# Side-chain swaps in a minibinder against a cyanobacterial dehydratase

The target is a putative pterin-4-alpha-carbinolamine dehydratase from Cyanophyceae: MRWVWWVGLVLGWPGVGLALPPPLLPVPTVDQALAGLPRWQRQGQVLTLTATFPDFVQAMAFVNRLVAPAERLGHHPEIKINYNRVTLVLTTHDAGGLTQLDVDLAQVIQGLLGSP

The starting design is a 93-residue minibinder: EIIIIPIPTSEFVYDEDSGYFEKDFTVTLKDGTIFKFRVEIPSDNGNQTRLRIRDANGNELVDALGGAAVVDGVLVTVRLVGDTVYVLVERLD

Modelled complex:
């Protein structure tokens, strides 16, 4: 068995040496993971999610809930806020596409929102 | 609250039918919440880690492909470093 997690270093969390980007995931692998993530869509080499909230306060509260898990995973979404609508985009720029980091963060964010 | 659970890969049990190495364990949080974990690590690079979490009654809370999930405000992450799987359980409040 051989696969390596290089999710960024956290307090008390054992890290790998250099912070190399993980390898690109094959599209079928990503799409298999997305079968359990109905709030997310893949468009080429990015994952996108749009969530609409009752008002700006609740949209911002959601965005603030992303901070701790994004920092823990060492991976961060692109965040666009249009009043009560939040759009998130995930990709691993250093790898040039989708990696396990994107799938893991998408899973975490899905859990924050719950099922549609 | 942060709980880190180091599990040597030697403690995982291989399931020939699924092709996963599996480990079951239970975590009890400070507030008494019980999570029953099954972590499944694939035998090859073509598959992803599977993270399964049940409540005390056996109801499925999480069945995720990948090494991270959130349930009821608790972040769970799974990392393999060398021959040890580290499971981190962190309440996000």
């Amino acid at each position: 068995m051989r696969w390596v997690w290089w999710v960024g270093l956290v307090l008390g969390w054992p890290g790998v040496g250099l912070a190399l980007p993980p390898p690109l995931l094959p599209v079928p692998t990503v799409d298999q993971a997305l079968a359990g993530l109905p709030r997310w869509q893949r468009q080429g080499q990015v994952l996108t999610l749009t969530a609409t909230f009752p008002d700006f306060v609740q949209a911002m509260a959601f965005v603030n809930r992303l901070v701790a898990p994004a920092e823990r995973l060492g991976h961060h979404p692109e965040i666009k806020i249009n009043y009560n609508r939040v759009t998130l985009v995930l990709t691993t720029h250093d790898a040039g596409g989708l990696t396990q980091l994107d799938v893991d963060l998408a899973q975490v964010i899905q859990g924050l929102l719950g099922s549609p | 609250e942060i709980i880190i659970i180091p599990i040597p890969t030697s403690e995982f049990v291989y399931d020939e039918d699924s092709g996963y190495f599996e480990k079951d364990f239970t975590v009890t949080l400070k507030d008494g919440t019980i999570f029953k974990f099954r972590v499944e690590i694939p035998s090859d690079n073509g598959n992803q880690t599977r993270l399964r979490i049940r409540d005390a009654n056996g109801n499925e809370l999480v069945d995720a492909l990948g090494g991270a999930a959130v349930v009821d405000g608790v972040l769970v992450t799974v990392r393999l470093v060398g021959d040890t799987v580290y499971v981190l359980v962190e309440r996000l409040d």

The site is mostly helical. Binder Val70 and Leu75 cover a largely hydrophobic patch around target Val108, and binder Glu90 forms a salt bridge with target Arg72. Binder loops meet target Thr29, Gln100 and Asp104, while binder Arg79 reaches the target's N-terminal segment.

Every structure and outcome here is computed, not measured. Each design is built from the best so far, the baseline, and compared with it. Swaps carry forward only when they improve on it.

1. What's the likely effect of I4T with V89I? Likely no real change in predicted binding. Neither strand position has a steady target contact before or after. The pose shifts, but the starting design remains the baseline.

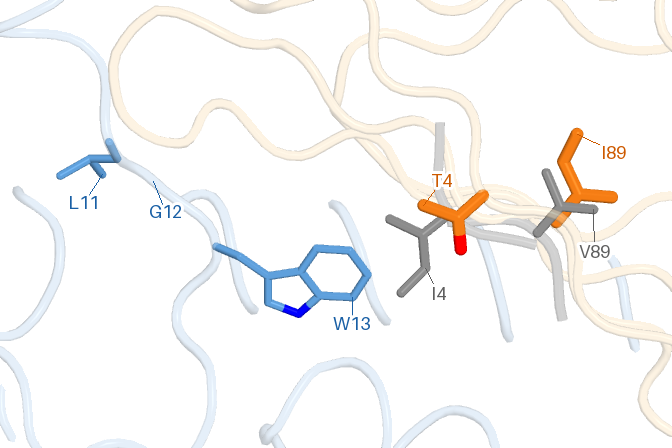
I4T and V89I, with old side chains in gray, new ones in orange, and target Leu11, Gly12 and Trp13 in blue. In every panel, a dashed line is a polar contact in that particular model; only those that persist from model to model count as bonds in the text.

2. Keep, cut or indifferent: what's the call on L80W? Cut, since predicted binding worsens. Binder Leu80 sits in a strand with no lasting target contact, and the tryptophan version cannot be placed reliably on the target. The bulky ring may disturb the binder's own packing.

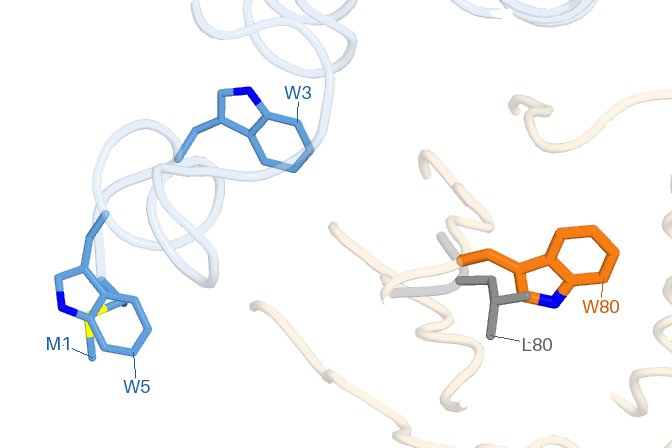
L80W, shown with target Met1, Trp3 and Trp5.

3. If we swap in Q48I, does the binder hold on any differently? Yes, it is predicted to hold far better. In its loop, binder Gln48 lies against target Thr29 and hydrogen-bonds to Gln100. Isoleucine gives up that bond but touches both residues and adds target Leu25 and Val103, suggesting that this spot suits a hydrophobic side chain. The pose shifts, and binder Gly46 and Thr49 gain hydrogen bonds to target Thr29 and Gln100, respectively. This becomes the baseline.

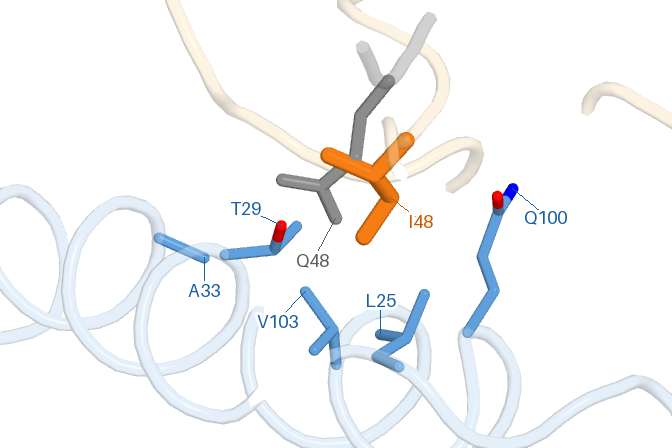
Q48I among target Leu25, Thr29, Gln100 and Val103.

4. Does binding get better or worse with I4S? Most likely neither, by the prediction. Neither isoleucine nor the small, polar serine keeps hold of the target from the binder's first strand, which may be why the swap matters so little.

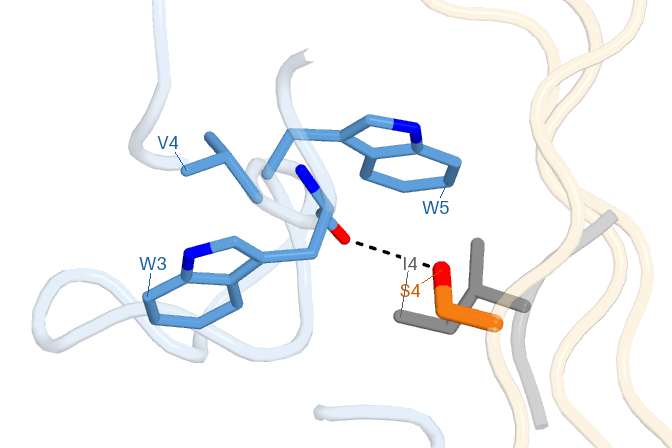
I4S, shown with target Trp3, Val4 and Trp5.

5. Does I48Q with T49I make the binder stick better? No, predicted binding is far worse. Binder Gln48 regains its hydrogen bond to target Gln100 but loses Leu25 and Val103. The pose shifts, and the hydrogen bonds from binder positions 46 and 49 vanish. Undoing Q48I could explain much of this, though the share due to T49I is unknown.

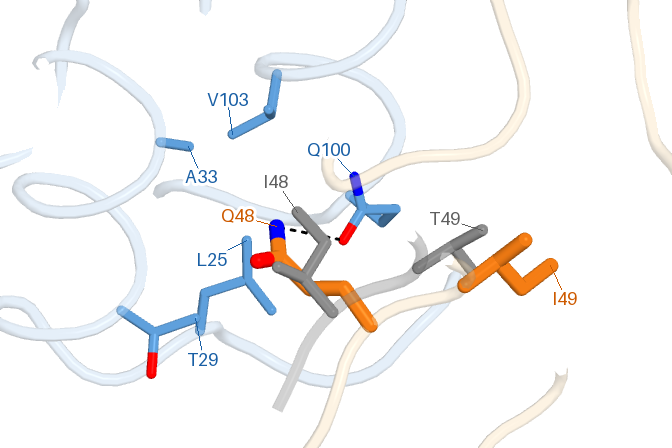
I48Q and T49I, with target Leu25, Thr29, Gln100 and Val103.

6. What is the net effect of adding I2W to the baseline? A net loss in modelled binding. Binder Ile2, in the first strand, only grazes target Arg72, and tryptophan finds no steady partner. The contacts don't explain the loss.

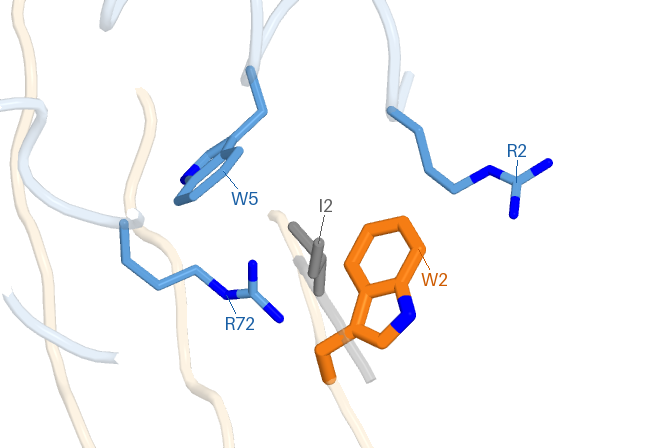
I2W, shown with target Arg2, Trp5 and Arg72.

7. What is I4F likely to do? Predicted binding hardly moves. Phenylalanine rests against target Trp13, where the binder's isoleucine has no settled contact, but the aromatic pairing brings no clear benefit.

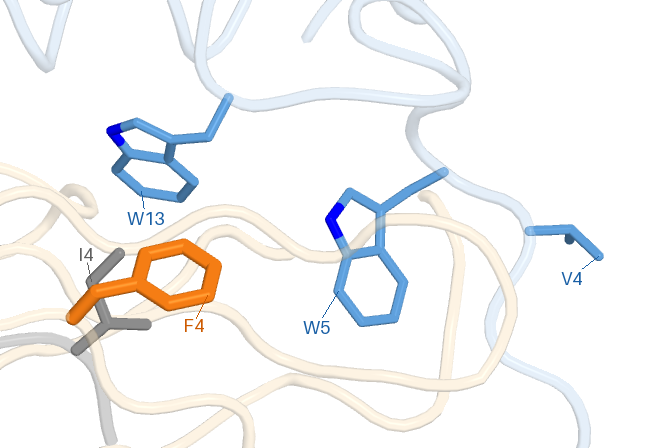
I4F, shown with target Val4, Trp5 and Trp13.

8. Is A64M with E90H a keep, a cut or a toss-up? A cut, with predicted binding far worse. In the baseline, binder strand residues Ala64 and Glu90 meet target Gln107 and Arg72, respectively. The variant has no trustworthy pose. Histidine, usually neutral, would forfeit the salt bridge, and methionine might crowd Gln107, so either swap could be responsible.

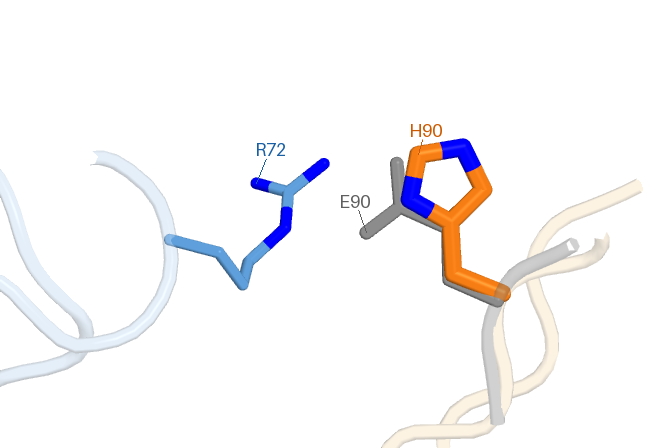
E90H with target Arg72, the variant laid onto the earlier design's pose.

9. Does L92Q change the binder's hold on the target? Yes, the hold is expected to weaken. Leucine and glutamine alike only brush target Ala68 from this binder loop. The pose shifts, but the contacts offer no clear cause.

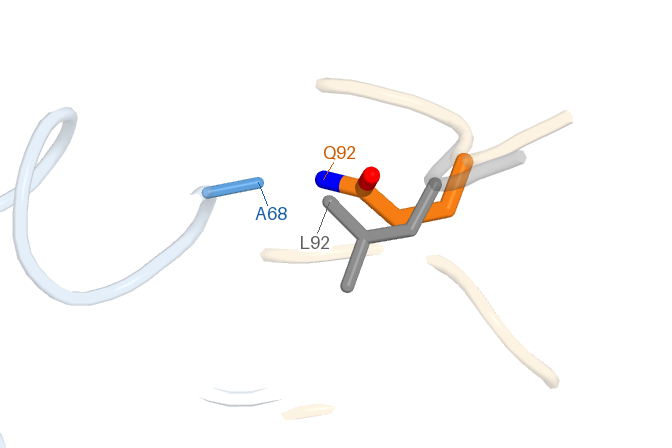
L92Q, shown with target Ala68.

10. Is binding better or worse with R79K? Most likely worse, according to the prediction. In the current baseline, binder Arg79 reaches from its strand to target Trp13 and hydrogen-bonds to the backbone of Leu73. Lysine instead bonds to the backbone of target Trp3 and lies along Val4, Trp5 and Trp6. The charge is unchanged, so arginine's reach or its flat, branched tip may matter.

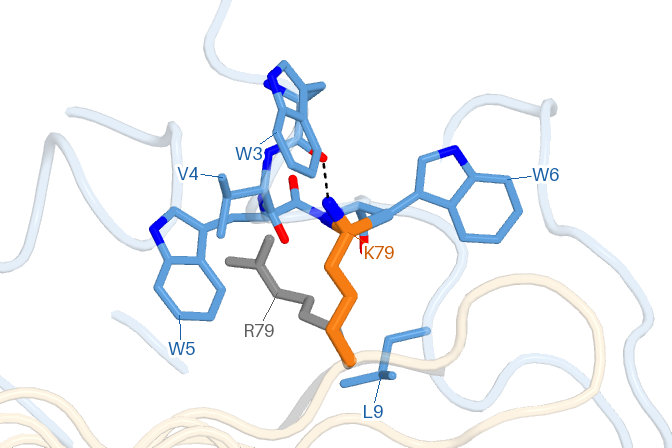
R79K with target Trp3, Val4, Trp5 and Trp6, the old binder laid onto the new pose.

11. Would I48W help the binder stick? No, it makes predicted binding worse. Tryptophan meets the same target residues as isoleucine, but the pose shifts and binder Gly46 and Thr49 lose their hydrogen bonds to the target. The ring is probably too large for the loop to sit closely.

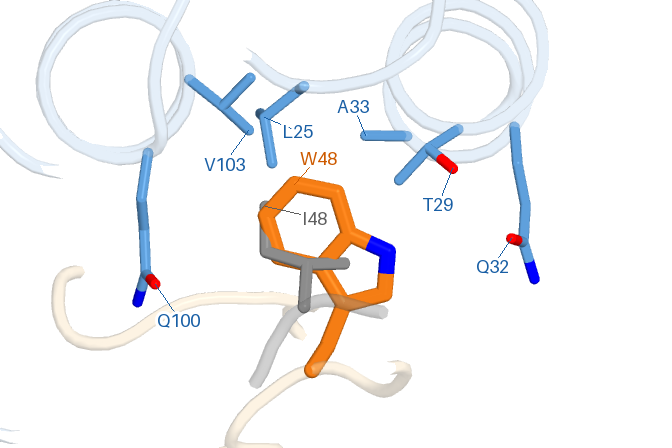
I48W among target Leu25, Thr29, Gln100 and Val103.

12. What is the net effect of G66S? A net gain in predicted binding. Binder Gly66, in a loop, only skims target Gln100, Val103 and Asp104. Serine hydrogen-bonds to Asp104 and nestles against target Gln107, so a small hydroxyl seems to suit this polar stretch of helix. Binder Thr49 loses its side-chain bond to target Gln100, but G66S joins Q48I in the baseline.

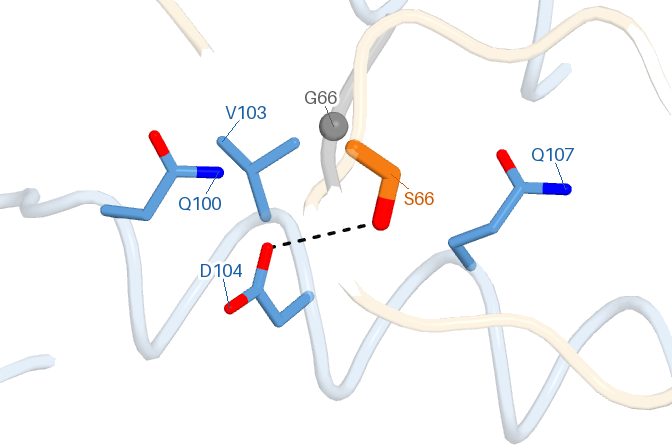
G66S, shown with target Gln100, Val103, Asp104 and Gln107.

13. What's the likely effect of I48H? Likely a loss in modelled binding. Histidine keeps target Thr29 and Val103, bonds to the Thr29 backbone and trades Gln100 for Ala33. Binder Thr49 loses its backbone bond to target Gln100, although binder Ile41 and Pro42 pick up target Trp5. A polar ring appears to fit less well than isoleucine.

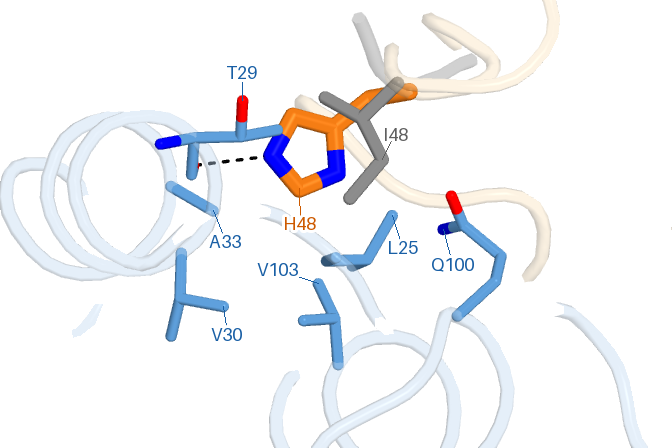
I48H among target Thr29, Ala33, Gln100 and Val103.

14. Keep, cut or indifferent on T49V? Indifferent, as predicted binding is flat. Valine retains the backbone hydrogen bond to target Gln100 and adds contact with that residue and Trp5, which binder Ile41 and Pro42 also reach. Threonine's hydroxyl looks dispensable here, but the baseline stands.

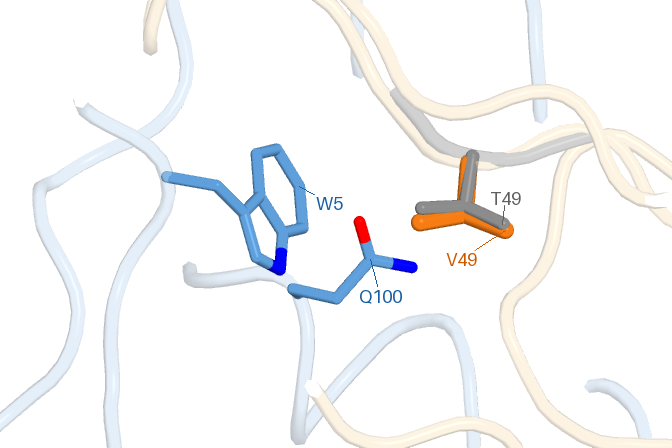
T49V, shown with target Trp5 and Gln100.

15. With A64Q and R79Y swapped in, does the binder hold on differently? Yes, its predicted hold is far weaker. Binder Gln64 adds a hydrogen bond to target Gln107. Binder Tyr79 meets target Leu11, Trp13 and the Arg72 backbone, but cannot make the salt bridge to Asp104 that arginine has in this baseline. The pose shifts, and binder Leu88 leaves target Arg72. The lost charge is a plausible cause, though neither swap is tested alone.

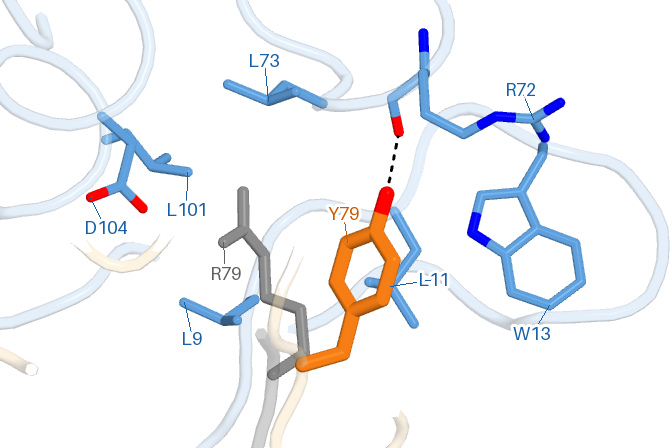
R79Y, shown with target Leu11, Trp13, Arg72 and Asp104.

16. Does I4E with T77I leave binding better or worse? Most likely better, by the prediction. Binder Thr77, in a strand, scarcely reaches target Arg72 and Leu73, whereas isoleucine settles against both and Trp13. Binder Glu4 also gains contact with Trp13, while the pose shifts and binder Leu75 loses target Leu73. Fuller hydrophobic packing at 77 may help, but the swaps' effects cannot be separated. Both enter the baseline.

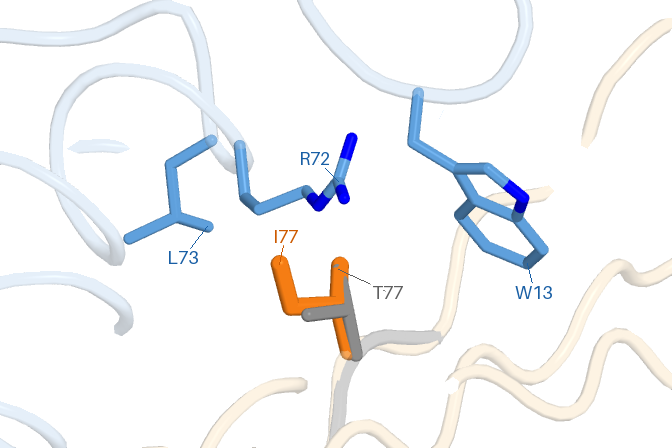
T77I, shown with target Trp13, Arg72 and Leu73.

17. Does N45L make the binder stick better? No, predicted binding stays roughly where it was. Binder Asn45 grazes target Pro26 from a loop, and leucine only brushes Pro23 and Pro26, probably too lightly to matter. The swap is dropped.

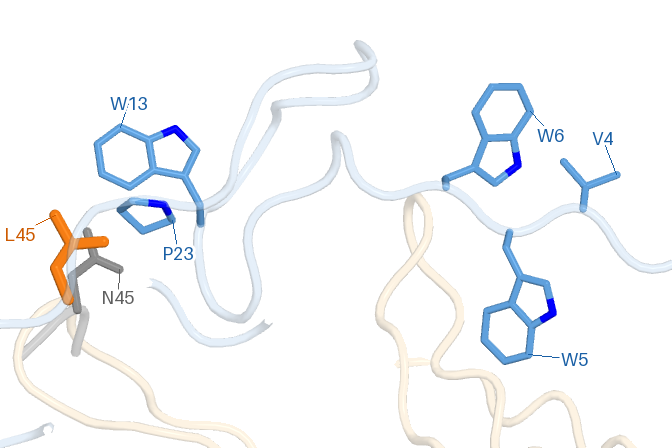
N45L, shown with target Trp5, Trp13 and Pro23.

The best overall is design 16, which carries I4E, Q48I, G66S and T77I. It has a confidently modelled interface and is predicted to bind far better than the start: EIIEIPIPTSEFVYDEDSGYFEKDFTVTLKDGTIFKFRVEIPSDNGNITRLRIRDANGNELVDALSGAAVVDGVLVIVRLVGDTVYVLVERLD

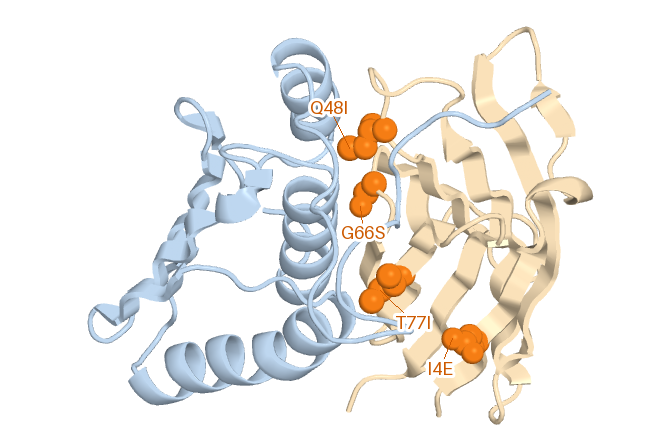
The final complex, with the target in pale blue, the binder in pale orange and side chains that differ from the start as orange spheres.

So what does this target want? The predictions most clearly favor a medium-sized hydrophobic side chain at binder position 48, facing target Leu25, Thr29, Gln100 and Val103. Isoleucine beats glutamine, histidine and tryptophan there. They also favor a small hydrogen-bond donor, serine, at binder position 66 beside target Asp104. Binder Ile77 appears to suit target Trp13, Arg72 and Leu73, though it is tested only alongside binder Glu4.

Binder Val70 and Leu75 supply hydrophobic cover around target Val108, but are never varied. The predictions favor keeping binder Arg79 and Glu90, which pair with target Asp104 and Arg72 in the final model, although the evidence for Glu90 comes from a double swap. They argue against tryptophan at binder positions 2 and 80 and glutamine at 92, and against swaps at 48 that cost the surrounding loop its backbone hydrogen bonds to the target.